# Designing a minibinder against a Pasteurellaceae adhesin

The binder covers a patch of β-strands and adjoining loops on its target, an adhesin from the Pasteurellaceae. The patch mixes hydrophobic side chains with serines and threonines, and it includes several acidic residues.

Target sequence, possibly one domain of the protein: MRKLLGITVLTLCTTSAFATDKNVVFSCTSTEGKPLTVKRVGNDYEYSYDKTIFKNPIKKAVTNDGSIIARGSGFTTYALELKNDGLKYVVGFVQPNGNSKEFIEPGATISRDNDQPSIGSVDCDPYKKIYYKFDVHLMNTL

Starting minibinder, 91 residues: MTLEERIVKYLVKQYPDEFSKLAERIKNALGLSEDEAIERAKDWIVEFSLTGDAEALEDWSKMSEEDKEEILRALYRFGRWFSVAKYKFTQ

Predicted structure:
């Protein structure tokens, strides 16, 4: 616990302030060194990682079952579900209550849209800049 | 079956490799049998997802700081998935 909290404090700060594209909803560098982003493009969210790029209408995406802000007793979950070609891409992280600059397990989880086991993930590098500004006013709150 | 039991059963099916890794870490950290570690992992996922309090988990204090750190990261990941599944199951 103590070591994890200490590491998290070191990743807080100022580098997030330099991600200045106002259309960026989520951005990180993966552990493989590649950018993972979700951006607003017109009326769509555009997911981009490696060779996978696709759009979902924002109005639909924010209503998906996996698009939520869940405020629990000890932590808050931010999750945005996007869909492409029969797959779900859930982008998000966990944030301990009372620490708005900590990111726990940031990234994307990829699964089939038919409740079969997940097929992979994109994990954000915690030592690289992580930026988010979800449209929280449009999302489901639990 | 309780809502929490339904959620954990779903998560084990949805993320079997990640669940197996968590159970193996708990097994090794606490010296449990494989079956005991599987049941402990399910209990810890439920309890941590509901409370956010790792210090309250059974035998947590007995583990090394390294094991605590690795297991806590896994519990936060399952906590995220638990929150999403809970929303899905209560619609």
């Amino acid at each position: 616990m103590r070591k994890l909290l200490g590491i998290t404090v070191l990743t807080l700060c100022t580098t997030s302030a330099f991600a200045t594209d106002k259309n960026v909803v989520f951005s990180c560098t993966s552990t493989e060194g590649k950018p993972l982003t979700v951006k607003r493009v017109g009326n769509d969210y555009e997911y981009s990682y490696d060779k996978t790029i696709f759009k979902n209408p924002i109005k639909k995406a924010v209503t998906n079952d996996g698009s939520i802000i869940a405020r629990g007793s000890g932590f808050t979950t931010y999750a945005l579900e996007l869909k492409n070609d029969g797959l779900k891409y859930v982008v998000g992280f966990v944030q301990p209550n009372g620490n708005s600059k900590e990111f726990i397990e940031p990234g994307a989880t990829i699964s089939r849209d038919n409740d079969q086991p997940s097929i992979g993930s994109v994990d954000c590098d915690p030592y690289k800049k992580i930026y988010y500004k979800f449209d929280v006013h449009l999302m489901n709150t639990l | 079956m309780t809502l929490e039991e339904r959620i954990v059963k779903y998560l084990v099916k949805q993320y079997p490799d990640e669940f197996s890794k968590l159970a193996e870490r708990i097994k090794n950290a606490l010296g449990l049998s494989e079956d005991e570690a599987i049941e402990r992992a399910k209990d810890w996922i439920v309890e941590f997802s509901l409370t956010g309090d790792a210090e309250a988990l059974e035998d947590w204090s007995k583990m090394s700081e390294e094991d605590k750190e690795e297991i806590l990261r896994a519990l936060y990941r399952f906590g995220r998935w638990f929150s999403v599944a809970k929303y899905k199951f209560t619609q």

In the starting design, binder helix 4 lies against the target's strands, with residues from Tyr76 to Lys88 making contact. Binder Gln14, Tyr15 and Pro16 meet the target loop around Pro117, while binder Phe48 rests against target Phe75.

All structures and outcomes here are computed rather than measured, with each effect judged by comparing predicted interfaces. Each variant is made from the best design so far, called the template, and is compared with it. Substitutions always refer to the binder.

1. The first variant is Y76D+R80Q, and predicted binding deteriorates sharply. In the template's helix 4, Tyr76 lies against target Phe75, Val94 and Ile104. Binder Arg80 stretches over target Thr77, Gly92, Phe93 and Val94, hydrogen bonding to Thr109 and the backbone of Gly92 and Glu105. The variant cannot be placed reliably on the target. Shorter polar side chains probably cover this surface poorly, though the two effects cannot be separated. The starting design remains the template.

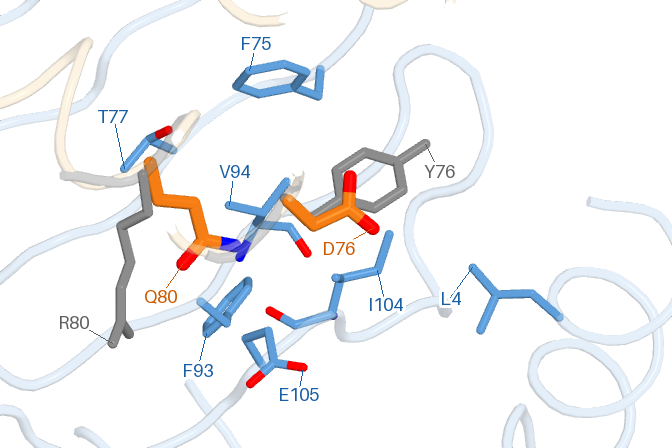
Y76D+R80Q is laid onto the template's pose, with old side chains in gray, new ones in orange, and target residues including Phe75, Thr77 and Val94 in blue. Throughout, dashed lines are the polar contacts of just the one model drawn; some don't hold up in repeat predictions, and the text doesn't count them.

2. When R77K+R80T is applied, binding is expected to weaken greatly. Binder Arg77, also in helix 4, forms salt bridges with target Glu105 and Asp123 in the template. Lysine keeps the charge but lacks arginine's broad guanidinium group, while threonine at position 80 gives up both charge and reach. No dependable binding arrangement emerges to show which matters more, and neither substitution is kept.

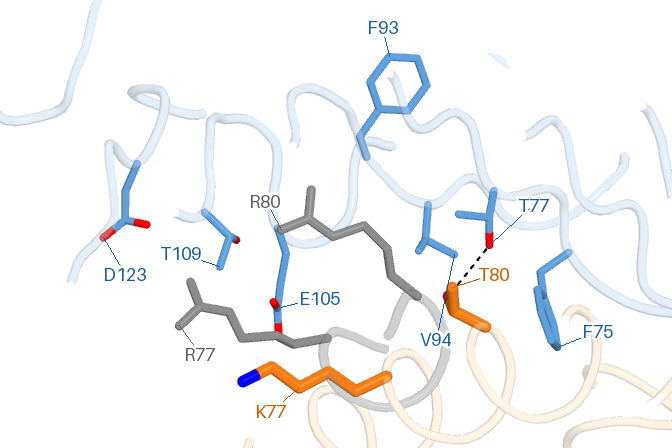
R77K+R80T is shown with target residues including Thr77, Val94, Glu105 and Asp123.

3. With L72F+G79N in place, the binder is predicted to underperform the template, and its position on the target becomes uncertain. In the template's helix 4, Leu72 has no consistent target contact, and Gly79 only grazes target Phe75 and Thr77. Asparagine might crowd that close approach, or phenylalanine might disturb the binder's own packing. The pair is dropped.

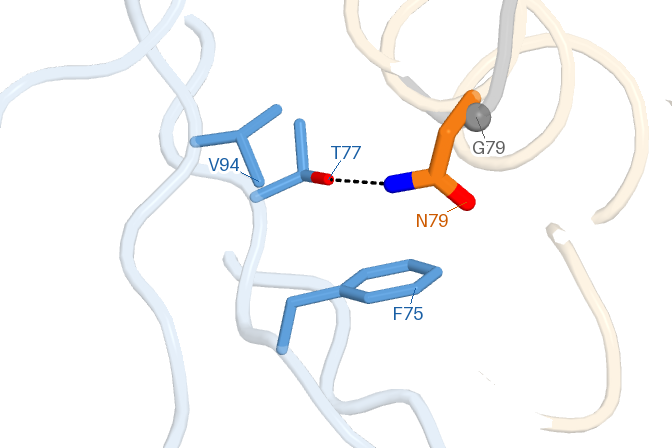
G79N is shown beside target Phe75, Thr77 and Val94.

4. Binding after V84I+Y87V is predicted to improve. In helix 4, isoleucine at position 84 keeps valine's contact with target Ile68 and also reaches Ala79. Binder Val87 still meets target Asp65 and Ile68, but gives up tyrosine's contacts with Leu142 and Asn140, including a hydrogen bond to the latter. A close approach between the like charges of binder Lys88 and target Lys88 also disappears. Fuller hydrophobic packing and less repulsion may both help, but neither substitution can be credited alone. This variant becomes the template.

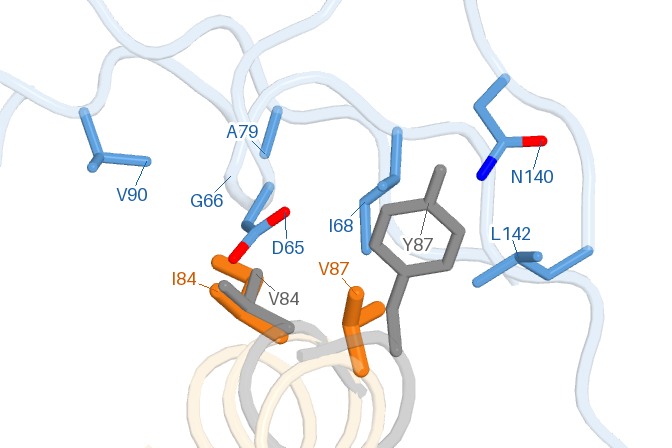
V84I+Y87V is shown with target residues including Asp65, Ile68, Ala79 and Asn140.

5. For Q14E+R80F, modelled binding deteriorates relative to the template. Gln14, in binder helix 1, shares a backbone hydrogen bond with target Ser118, whereas Glu14 only skims that loop. Binder Phe80 keeps arginine's packing and adds target Ala79, Val90 and Gly92, but loses the hydrogen bond to the Gly92 backbone. Binder Gln91 also loses its hydrogen bond to target Asp65. Broader packing apparently fails to offset the pair's costs, and the template stays.

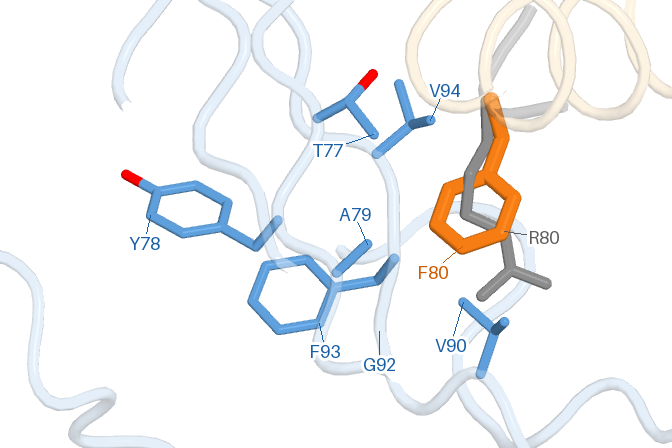
R80F is shown with target residues including Thr77, Ala79, Val90, Gly92 and Val94.

6. When K13L+Y76A is applied, the predicted interaction weakens greatly, leaving no reliable docking position. Lys13, in binder helix 1, only brushes target Asp115, Gln116 and Pro117, while binder Tyr76 sits against target Phe75, Val94 and Ile104. Losing the aromatic ring is the likelier cause, although this pair alone cannot establish that. Both substitutions are discarded.

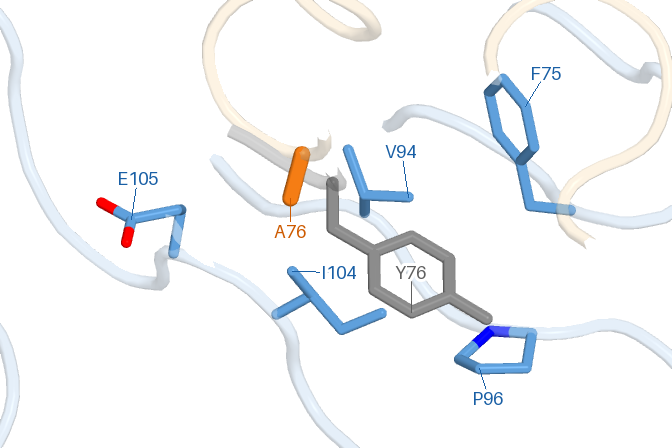
Y76A is shown with target Phe75, Val94, Pro96, Ile104 and Glu105.

7. With Y76A alone in place, the binder is predicted to fall far below the template, again without a well-defined complex. This isolates position 76: trimming tyrosine to a methyl group is enough for a large loss, even with binder Lys13 intact. Alanine suits helices well, so the likely cause is lost packing against target Phe75, Val94 and Ile104. Tyrosine stays.

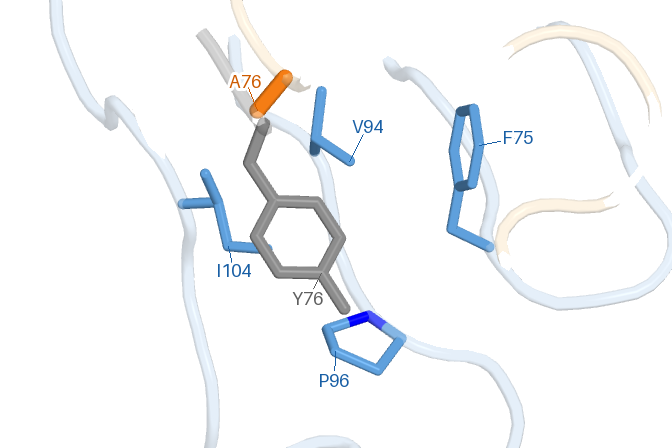
Y76A is shown with target Phe75, Val94, Pro96 and Ile104.

8. Predicted binding after R80V is much reduced, and the variant's placement is uncertain. In this template, Arg80 lies across target Thr77, Phe93 and Val94 and hydrogen bonds to the Gly92 backbone. Short, branched valine can supply neither that reach nor that bond. Size may matter here, since the variant carrying phenylalanine keeps a defined complex and those carrying glutamine or threonine do not, though each has a second substitution. Arginine is retained.

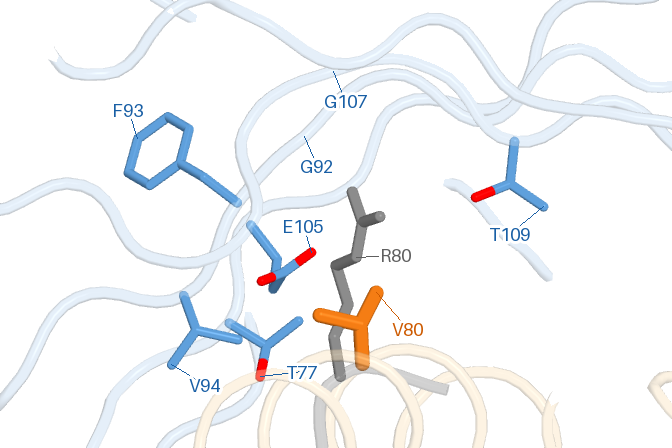
R80V is shown with target residues including Thr77, Gly92, Phe93 and Val94.

9. For R77K+G79A, computed binding deteriorates. Binder Lys77 still touches target Glu105, but arginine's salt bridges to Glu105 and Asp123 are gone. Binder Ala79 now packs against target Phe75, which glycine only grazes. The lost bridges suggest that a positive charge also needs suitable reach and geometry, although the added methyl group could carry its own cost. Neither substitution is adopted.

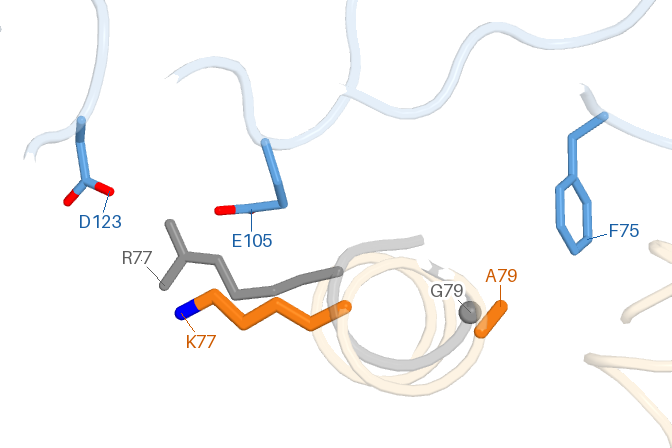
R77K+G79A is shown with target Phe75, Glu105 and Asp123.

10. When I84L is applied, binding is expected to stay about the same. Leucine keeps the contacts with target Ile68 and Ala79 and adds Gly66, while binder Lys88 gains a salt bridge with target Asp115. The site seems to accept either of these equally sized hydrophobic side chains, and the added contacts bring no clear advantage. The template keeps Ile84.

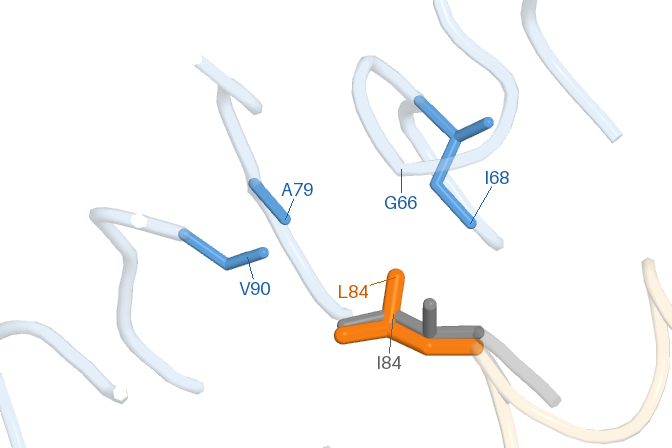
I84L is shown with target Gly66, Ile68, Ala79 and Val90.

11. With R77L in place, the binder is predicted to underperform the template by a wide margin. Leucine still rests against target Glu105, but cannot form arginine's salt bridges with Glu105 and Asp123. Because this substitution comes alone, it gives firmer grounds to infer that these acidic residues need a charged, hydrogen-bonding partner. Binder Arg77 stays.

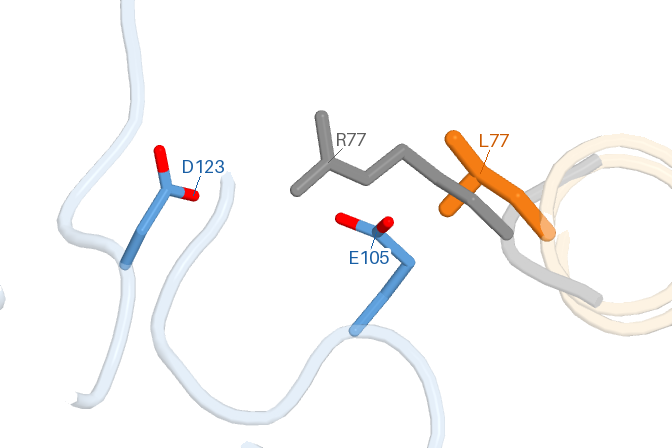
R77L is shown beside target Glu105 and Asp123.

12. Binding after E4P is predicted to improve. Position 4 lies in binder helix 1, where neither glutamate nor proline makes lasting contact with the target. Elsewhere, binder Gln14 gains a hydrogen bond to the backbone of target Asp115, and binder Lys88 forms a salt bridge with that aspartate. Proline can suit the first turn of a helix and may subtly adjust the fold. The contacts do not settle the cause, since the same bridge appears in variant 10 without a gain. E4P joins the template.

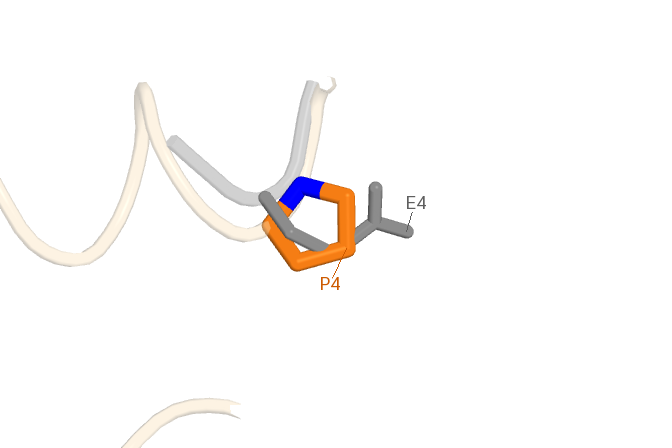
E4P is shown with no target residue close enough to be drawn.

13. For M63I+W81Y, modelled binding improves relative to the template. Position 63, in a binder loop, has no consistent target contact before or after. In helix 4, Trp81 packs against and hydrogen bonds to target Thr109, which Tyr81 scarcely reaches. Binder Arg77 gains a hydrogen bond to target Ser121, while binder Gln14 loses its bond to target Asp115. The smaller ring might let the helix settle differently, or Ile63 might alter internal packing; the contacts give no clear answer. Both substitutions are carried forward.

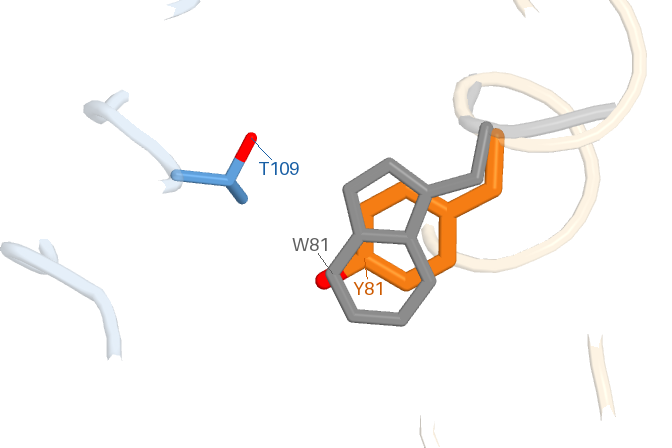
W81Y is shown beside target Thr109.

14. When L72S is applied, predicted binding remains essentially unchanged. Neither leucine nor serine at this helix 4 position engages the target steadily, which probably explains why a small polar residue is tolerated. Whether the binder would fold as stably is a separate question. The template retains Leu72.

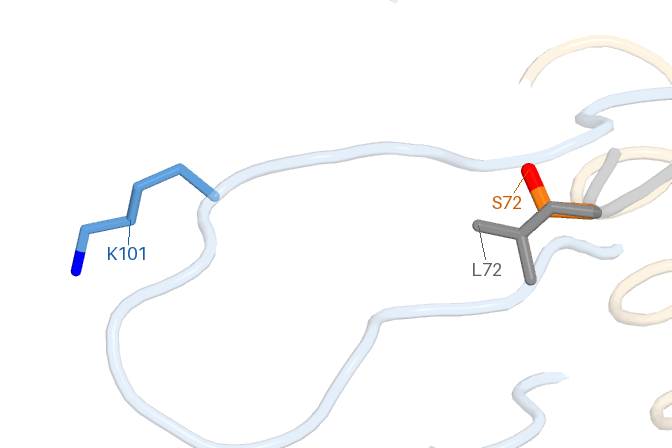
L72S is shown with target Lys101.

15. With G52E+I84V in place, the binder is predicted to fare far worse than the template. Gly52, in a binder loop, lightly touches target Gly74 and Phe75. Glu52 packs against both and against target Gly72, and hydrogen bonds to the backbone of Ser73, Gly74 and Phe75. Meanwhile, binder Val84 loses contact with target Ala79, and binder Val87 with target Ile68. Hydrogen bonds from binder Arg77 to target Ser121 and from binder Ser83 to target Thr77 also disappear. The new loop contacts may come at the expense of seating helix 4, but either substitution could contribute. Neither is kept.

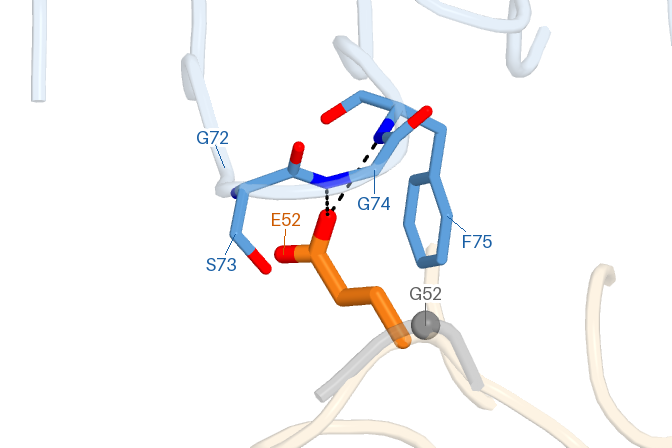
G52E is shown with target Gly72, Ser73, Gly74 and Phe75.

16. Predicted binding after Y76I is greatly reduced, and no trustworthy arrangement of the complex emerges. The template's Tyr76 lies against target Phe75 and Val94. Isoleucine is hydrophobic, but its branched shape presumably cannot replace a broad, flat ring. Together with the alanine and aspartate variants, this suggests that the site depends on tyrosine's size and shape. The template is unchanged.

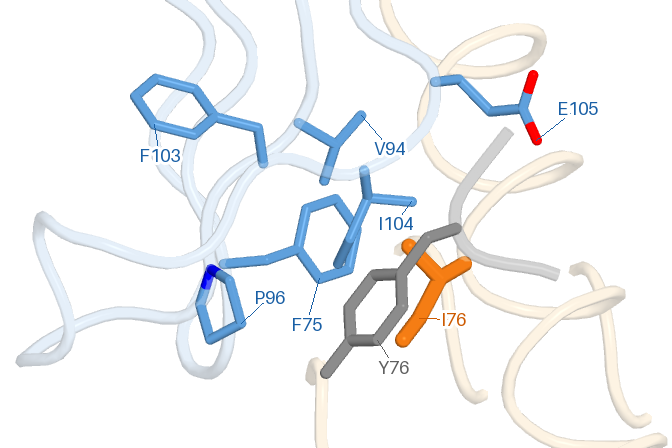
Y76I is shown with target residues including Phe75, Val94, Pro96 and Ile104.

The best design overall is variant 13, which carries E4P+M63I+W81Y+V84I+Y87V. It is predicted to bind far better than the starting design, and its interface is modelled with confidence.

Final sequence: MTLPERIVKYLVKQYPDEFSKLAERIKNALGLSEDEAIERAKDWIVEFSLTGDAEALEDWSKISEEDKEEILRALYRFGRYFSIAKVKFTQ

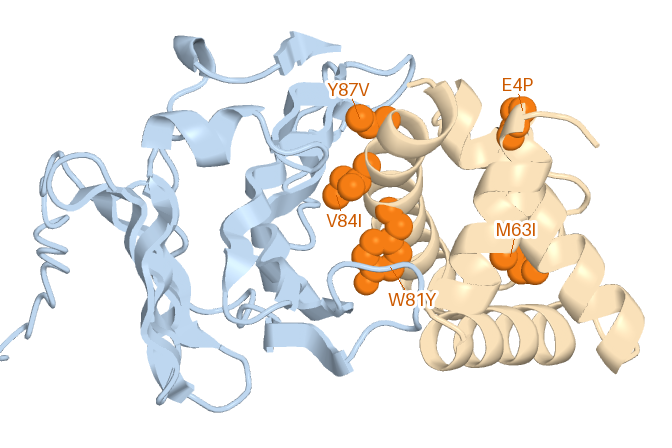
The final complex is shown with the target in pale blue, the binder in pale orange, and side chains that differ from the start as orange spheres.

Against this target, the predictions favor a helix anchored by binder positions 76, 77 and 80. They favor tyrosine at 76 against target Phe75 and Val94, arginine at 77 to pair with target Glu105 and Asp123, and arginine at 80 to lie across target Thr77, Phe93 and Val94. Farther along the helix, isoleucine or leucine at 84 suits target Ile68 and Ala79, alongside valine at 87 against target Asp65 and Ile68. Supporting contacts in the final model include binder Phe48 with target Phe75, binder Ser83 with target Thr77, binder Lys88 with target Asp115, and binder Gln14 with target Gln116 and Ser118. Binder Pro4 and the pairing of Ile63 with Tyr81 are also favored, apparently for indirect reasons.

The predictions argue against replacing the ring at 76 with a small or branched side chain, giving up the salt bridges at 77, or shortening the side chain at 80. Enlarging binder Gly52 or Gly79 also calls for caution, although that evidence comes only from paired substitutions. Extra contacts do not by themselves improve predicted binding, so each is best weighed against what the rest of the interface loses.